# Nanobody design against a bacterial PIN domain-containing protein

Target, a bacterial PIN domain-containing protein: MEQKIIDTNIILRFLTKDDESLYRRAVDIFRKAESGEYRLVVKPIVVAEVAFVLESFYKQKRLQIADALKVFLSQKWLKVEERKVLLSLWGSYEDGQHFVDSYLLATAREQKVGLLTFDKQLSKQI

Starting nanobody (both chains numbered sequentially): QVQLVETGGGLVQPGGSLRLSCTASGFTSISSLMTWYRQAPGKQRELVAVILLKGTNANYTDSVRGRFTISRDNTKNMVYLQMNSLKPEDTAVYYCNVFPDQSWGQGTQVTVSS

Predicted structure:
Amino acid sequence: MEQKIIDTNIILRFLTKDDESLYRRAVDIFRKAESGEYRLVVKPIVVAEVAFVLESFYKQKRLQIADALKVFLSQKWLKVEERKVLLSLWGSYEDGQHFVDSYLLATAREQKVGLLTFDKQLSKQI
Amino acid sequence: QVQLVETGGGLVQPGGSLRLSCTASGFTSISSLMTWYRQAPGKQRELVAVILLKGTNANYTDSVRGRFTISRDNTKNMVYLQMNSLKPEDTAVYYCNVFPDQSWGQGTQVTVSS
């Protein structure tokens, strides 16, 4: 099955519907992936950017961002790189940790490796 | 902004069922992601169910999985929550929401009591 990498903007149009024309195009892209026409690859860095934009530009609360992205990343017809890490980070994120720090904590726990940091708050979570 | 109106709440005995409805008012169609939240007295609003696109793309909080079913009818701009095997801990005000809207309606009260 052909794989295609999806960018941040397609996900944002799909989740926010802030541009009706681009929203309809995004829905078509996701419907074709759901039907098996191709497989969409979701990269962790794209998820980070989506979370940042939803918070900083769209002013969404962290709980709502986490809820939306958990269901999006759970779709079996998506190829989500590091899905287990990306689904497990949201507790820390909701508690106020930055996305990248939450991702690093989840990664370190999943891989059973240490995390080196100068961040005092992040160190307490290790 | 989309205005959503929740209906279908009520008083029901444990083990009973209710069907909640959420309708869009005005001219705006509902988006890809629709949610049901609930808020019990003294607790934070929590996710109950979310549906993405049409059909079976749904997810549920663990405490309701297998008992509640979210569905949508895009031709009527409606979202439903079928609640079966209701328990006292399901007592709350239930709200529907369209992501990324931060506006909340009045909700619909569900009370599960003997």

All structures were modelled, and every statement about binding is a prediction drawn from those models, not a measurement.

## The CDR loops and the target's helical face

The first mutant, L33M in CDR1 with L52V in CDR2, was expected to be a weaker binder than the starting design. Met33 kept the leucine's contact with target Ala68 and added Val71, but the shorter Val52 touched only target Phe14 and no longer reached Gln75. The start remained the running best.

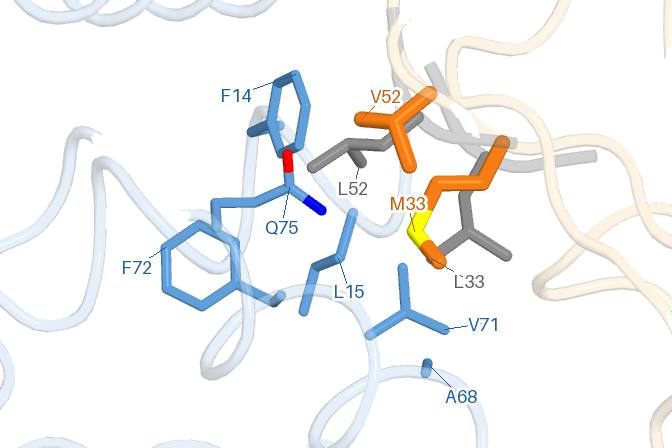
L33M and L52V near target Phe14, Ala68, Val71 and Gln75, with old side chains gray, new ones orange and target residues blue. The close-ups each come from a single predicted structure, whose polar contacts are dashed; only those that persist from model to model count as bonds in the text.

K54S in CDR2 and P100F in CDR3 were together predicted to strengthen binding greatly. Lys54 had only grazed target Arg31, a like charge, whereas Ser54 hydrogen-bonded to target Glu34 through both backbone and side chain. Pro100 had rested against target Thr16 and Gln60; Phe100 gave up its backbone hydrogen bond to Gln60 but lay among Leu15, Leu54, Gln60, Gln64, Ile65 and Ala68, a largely nonpolar pocket suited to an aromatic ring. Either change could have driven the gain, and both were carried forward.

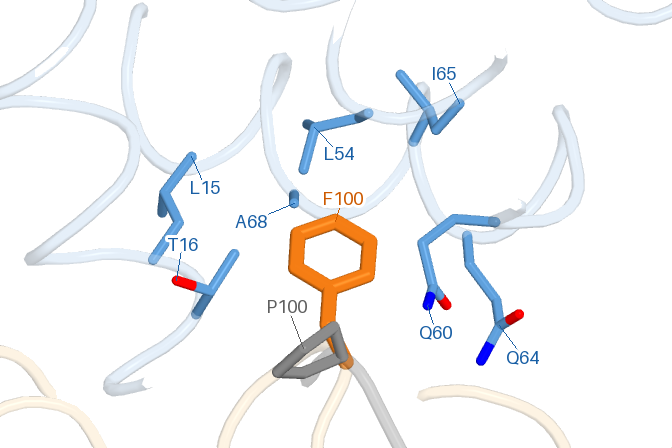
P100F among target Leu15, Leu54, Gln60, Gln64, Ile65 and Ala68.

The CDR3 mutant F99Y with Q102L was expected to be a much weaker binder than the running best. Phe99 had lain against target Asp67, Ala68 and Val71, while Gln102 had only brushed Gln60. The mutant could not be placed reliably on the target, so no new contacts explained the loss.

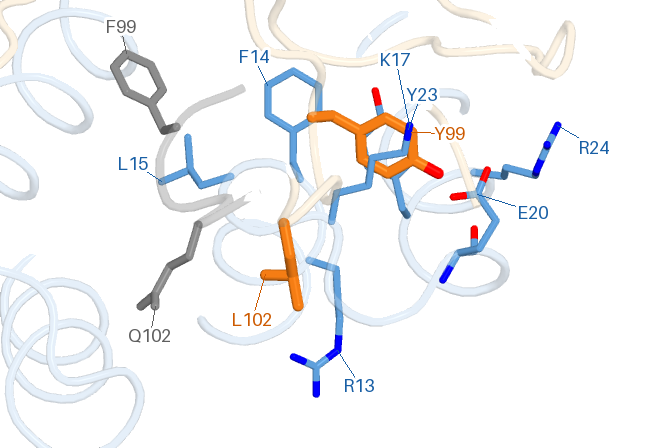
F99Y and Q102L, with the mutant laid onto the earlier design's pose and target Phe14, Leu15, Lys17 and Tyr23 drawn.

Combining L52V with F100M was predicted to weaken binding sharply. Again the model gave no dependable pose. Shortening the side chain that touched target Phe14 and Gln75, while removing the ring from the Leu15 pocket, may have loosened two anchors at once.

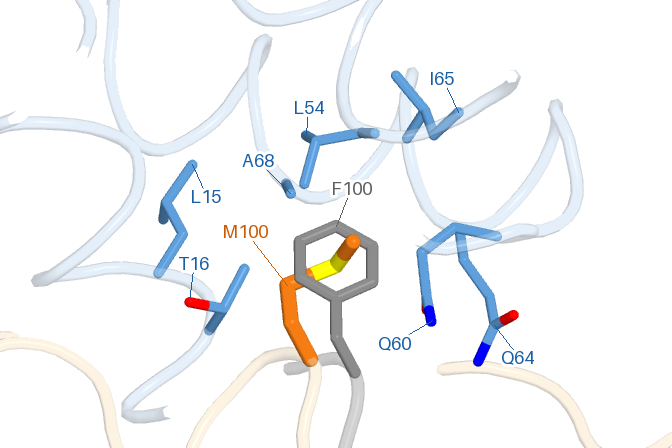
F100M beside target Leu15, Leu54, Gln60, Ile65 and Ala68.

With L33V and F99L, the nanobody was expected to be a weaker binder. Val33 still met target Phe14, as Leu33 did in the running best. Leu99, however, kept only target Ala68 and lost Asp67 and Val71, suggesting that it covered this helix less well than phenylalanine.

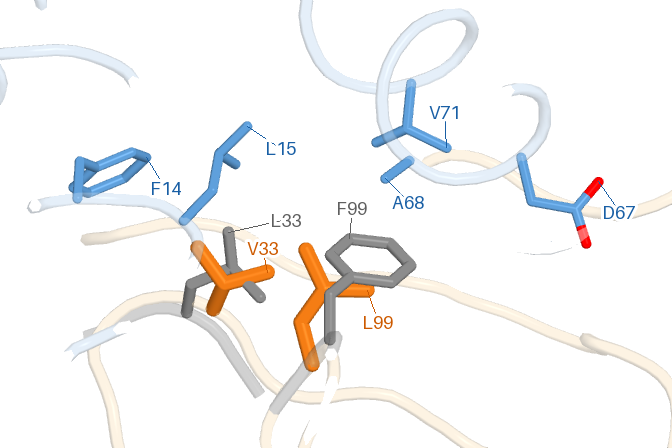
F99L and L33V with target Phe14, Asp67, Ala68 and Val71.

## CDR1 and CDR2 around target Phe14, Arg31 and Gln75

Two CDR2 changes, L53V and N59S, were predicted to weaken binding greatly. Leu53 had nestled against target Phe14, Phe30, Glu34 and Trp77, but valine hardly reached Phe14. Ser59 lost the asparagine's contact with target Val71 and its hydrogen bond to Gln75. Both replacements appeared too short to span the gap.

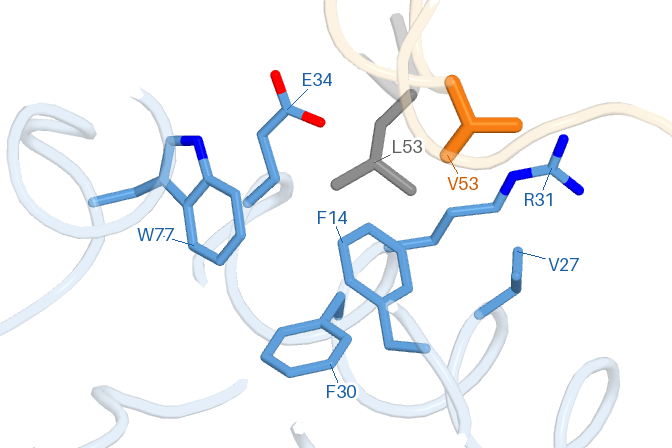
L53V near target Phe14, Phe30, Glu34 and Trp77.

The mutant carrying S31D in CDR1 and T56R in CDR2 was expected to be a stronger binder. Ser31 had only skimmed target Lys17 and Tyr23, while the negatively charged Asp31 formed a salt bridge with Lys17. Position 56 remained at the fringe of target Glu34. The salt bridge was the more visible explanation, though neither change was tried alone, and both joined the running best.

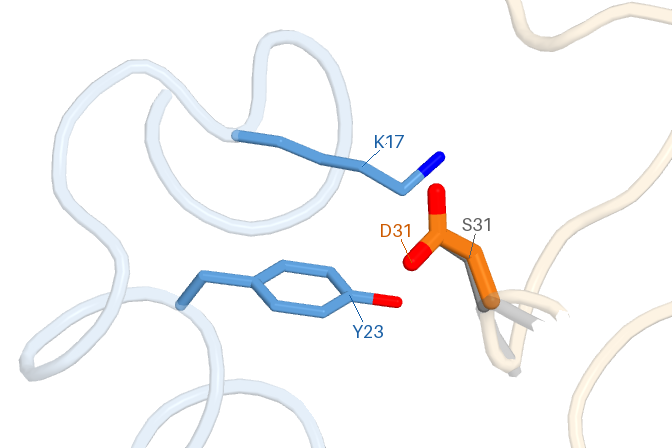
S31D next to target Lys17 and Tyr23.

D31E, paired with V50L in CDR2, was predicted to weaken binding considerably. Glu31 formed a salt bridge with target Arg31 in place of Lys17, and Leu50 touched target Val71 just as valine had. Elsewhere, binder Leu33 lost target Phe14, Asn59 lost its hydrogen bond to Gln75, and Phe99 lost Val71. The longer side chains may have shifted the nanobody despite preserving charge and hydrophobicity.

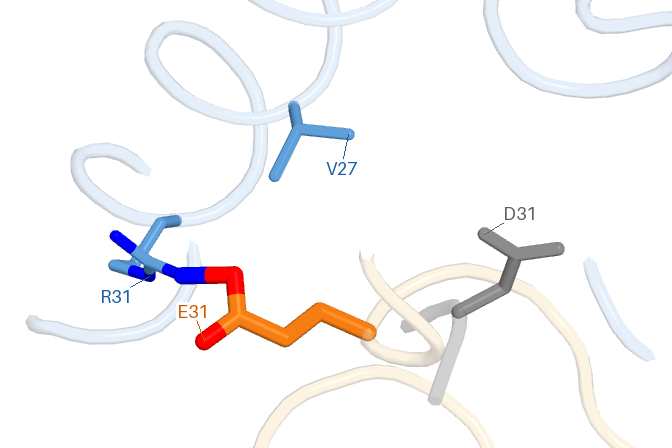
D31E near target Val27 and Arg31, with the old binder laid onto the new pose.

On its own, L52W was predicted to strengthen binding. Tryptophan retained the leucine's contacts with target Phe14 and Gln75, added Phe72 and Trp77, and hydrogen-bonded to Gln75. Its broad ring and polar NH plausibly suited an aromatic patch with a polar edge. Binder Asp31 also gained a salt bridge with target Arg31, while Leu53 let go of Glu34 and Trp77. This mutant became the running best.

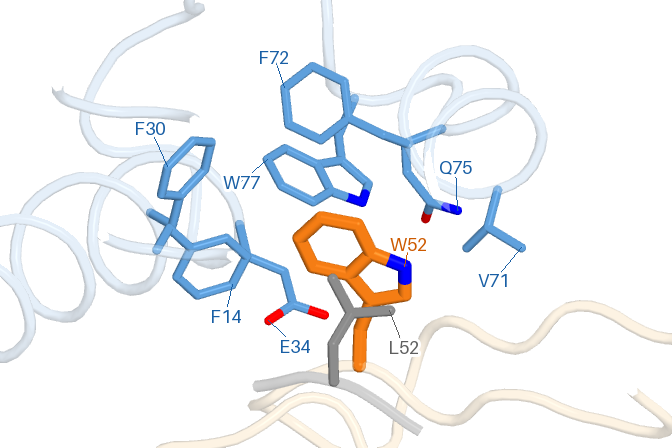
L52W among target Phe14, Phe72, Gln75 and Trp77.

L53F with N57S, both in CDR2, gave what was expected to be a much weaker binder. Phe53 kept the leucine's contacts with target Phe14, Phe30 and Arg31 and added Val27. Ser57 preserved the asparagine's hydrogen bond to target Glu34 and made another to Trp77. Binder Asp31 lost its backbone hydrogen bond to target Tyr23, but the contacts did not account for so large a drop.

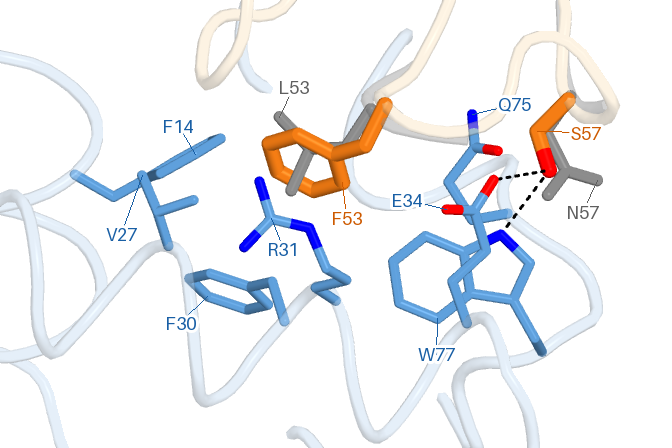
L53F and N57S with target Phe14, Val27, Phe30, Arg31, Glu34 and Trp77.

Introducing S32N in CDR1 and S54D was predicted to weaken binding. Asn32 hydrogen-bonded to target Tyr23 as serine had. Asp54 lost both hydrogen bonds to target Glu34 and put a negative charge beside that carboxylate, making repulsion a likely cause.

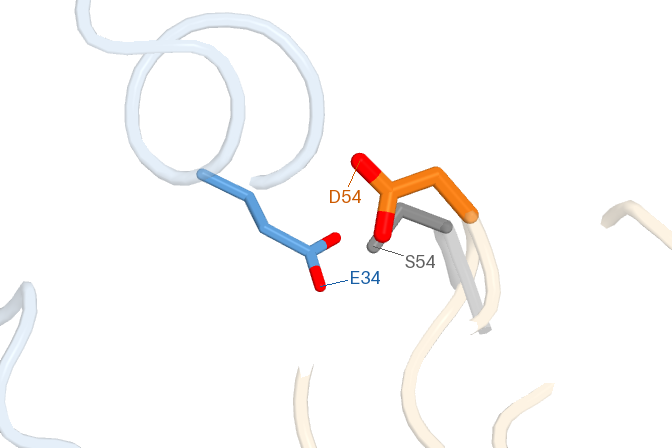
S54D beside target Glu34.

## CDR2 and its neighbours around target Phe30 and Leu15

The L53F and F100L mutant was expected to be a far weaker binder. Phe53 added contacts with target Val27 and Glu34, but Leu100 touched only target Leu15 and Ala68, losing Leu54, Gln60, Gln64 and Ile65. Leucine appeared to leave much of that pocket unfilled.

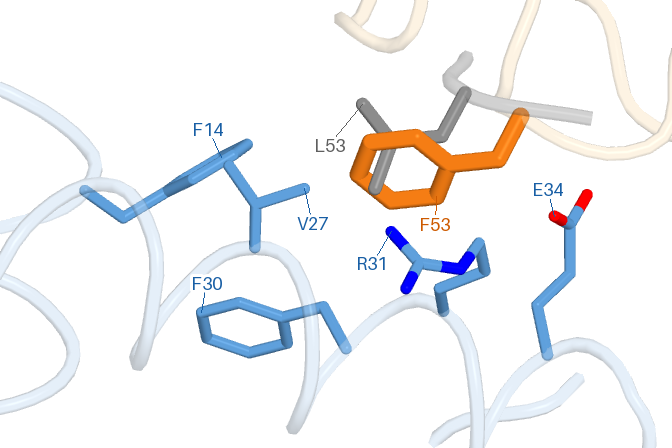
L53F against target Phe14, Val27, Phe30, Arg31 and Glu34.

D31A together with L53T was predicted to weaken binding. In the running best, Asp31 formed salt bridges with target Arg24 and Arg31 and lay against Tyr23 and Val27; the uncharged Ala31 touched only Lys17. The smaller, polar Thr53 made no lasting contact with the target, so the mutant lacked both charge pairing and a hydrophobic contact.

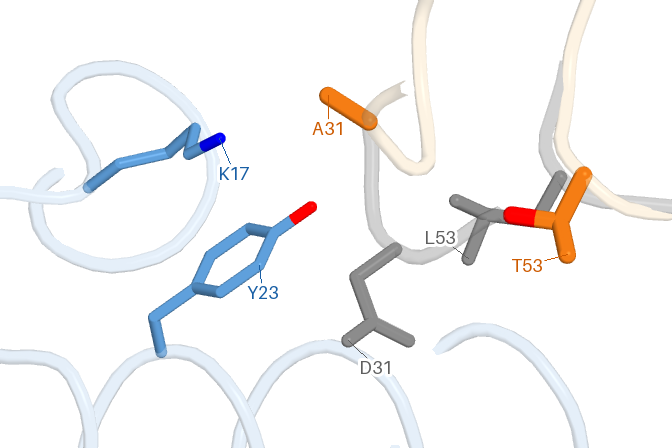
D31A and L53T with target Lys17 and Tyr23, the old binder laid onto the new pose.

A much weaker binder was expected from S54A with F100P. Ala54, lacking a hydroxyl, lost the hydrogen bonds to target Glu34 and only grazed Arg31. Pro100 returned to its original contacts with target Thr16 and Gln60, vacating most of the pocket that phenylalanine had occupied.

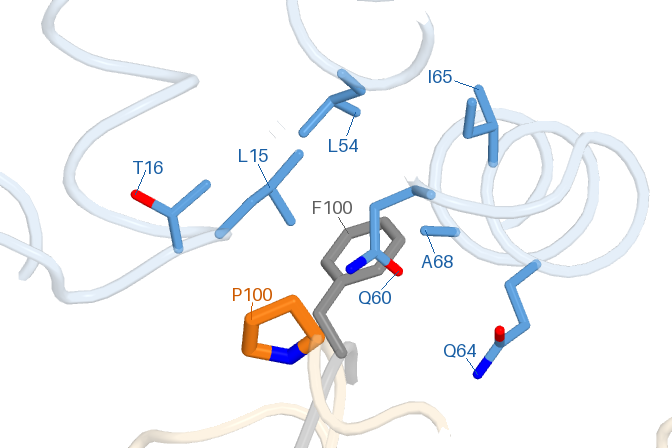
F100P near target Leu15, Thr16, Leu54, Gln60 and Ile65.

Tried alone, L53F was predicted to weaken binding. The ring again added target Val27, and its backbone hydrogen-bonded to Glu34. However, binder Trp52 lost target Phe14, Asp31 lost its backbone bond to Tyr23, and framework Leu47 left Asp67. The extra bulk probably improved local contact at its neighbours' expense.

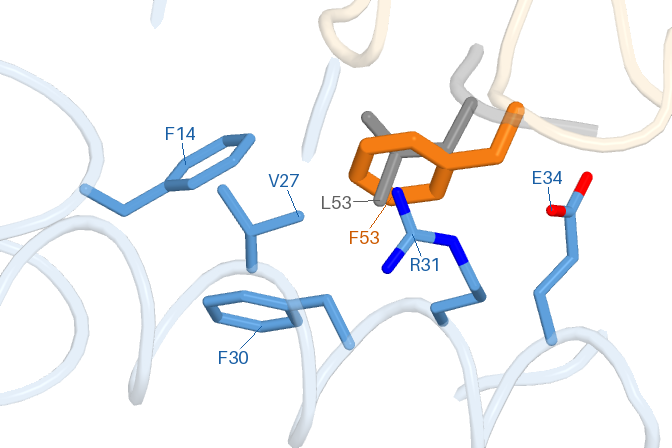
L53F with target Phe14, Val27, Phe30, Arg31 and Glu34.

W52H was expected to make a far weaker binder. Histidine hydrogen-bonded to target Gln75 and Trp77 but lost Phe14 and Phe72, and binder Leu53 also slipped off Phe14. Hydrogen bonds apparently could not replace the larger ring's nonpolar surface.

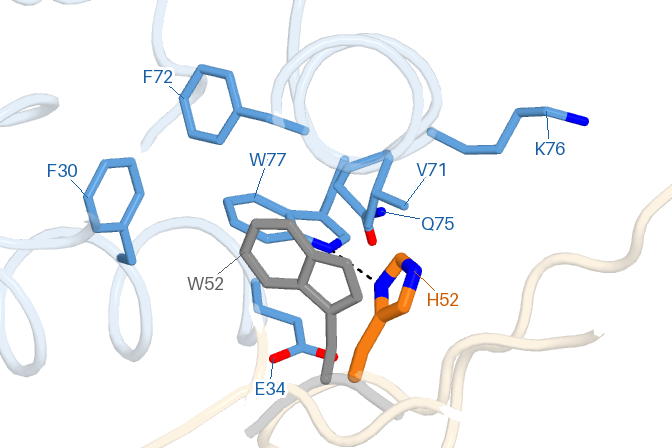
W52H near target Phe72, Gln75 and Trp77.

The change L53R was predicted to weaken binding severely. Arginine lost target Phe14 and Phe30 and only brushed Arg31, whose salt bridge with binder Asp31 also disappeared. A positive charge seemed ill suited to a hydrophobic site bordered by another arginine.

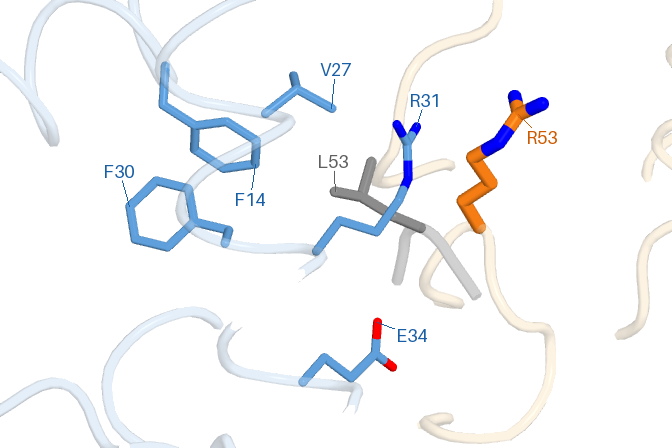
L53R near target Phe14, Phe30 and Arg31.

## The whole interface

The overall best was the L52W mutant, which carried S31D, L52W, K54S, T56R and P100F. It had a confidently modelled interface and was expected to be a much stronger binder than the start.

Final nanobody: QVQLVETGGGLVQPGGSLRLSCTASGFTSIDSLMTWYRQAPGKQRELVAVIWLSGRNANYTDSVRGRFTISRDNTKNMVYLQMNSLKPEDTAVYYCNVFFDQSWGQGTQVTVSS

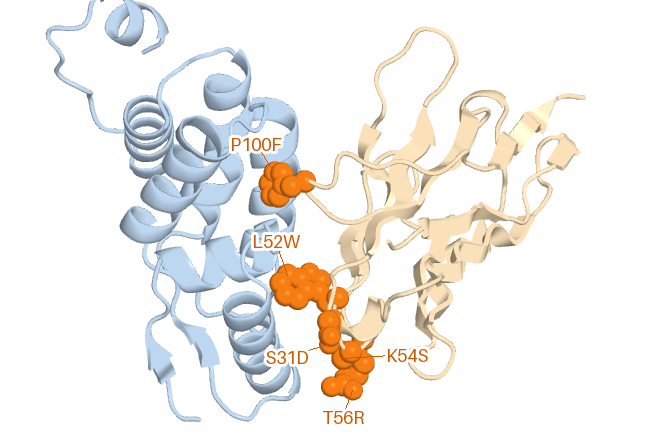
The final complex, with the target pale blue, the binder pale orange and side chains that differ from the start as orange spheres.

The predictions favored two hydrophobic anchors. In CDR2, Trp52 covered target Phe14, Phe72, Gln75 and Trp77, with a medium-sized Leu53 against Phe14 and Phe30. In CDR3, Phe100 filled the pocket around target Leu15, Leu54 and Ile65, and Phe99 lay across Ala68 and Val71. Around them, the favored design had a short acid at position 31 facing target Arg24 and Arg31, a small neutral hydrogen-bond donor at 54 for Glu34, and asparagines at 57 and 59 reaching Glu34 and Gln75.

The predictions argued against smaller side chains at binder position 52, replacing either CDR3 phenylalanine, a shorter, bulkier or charged residue at 53, and an acid at 54. The evidence was firmest at 52 and 53, where changes were tried singly; the other preferences were inferred from paired changes.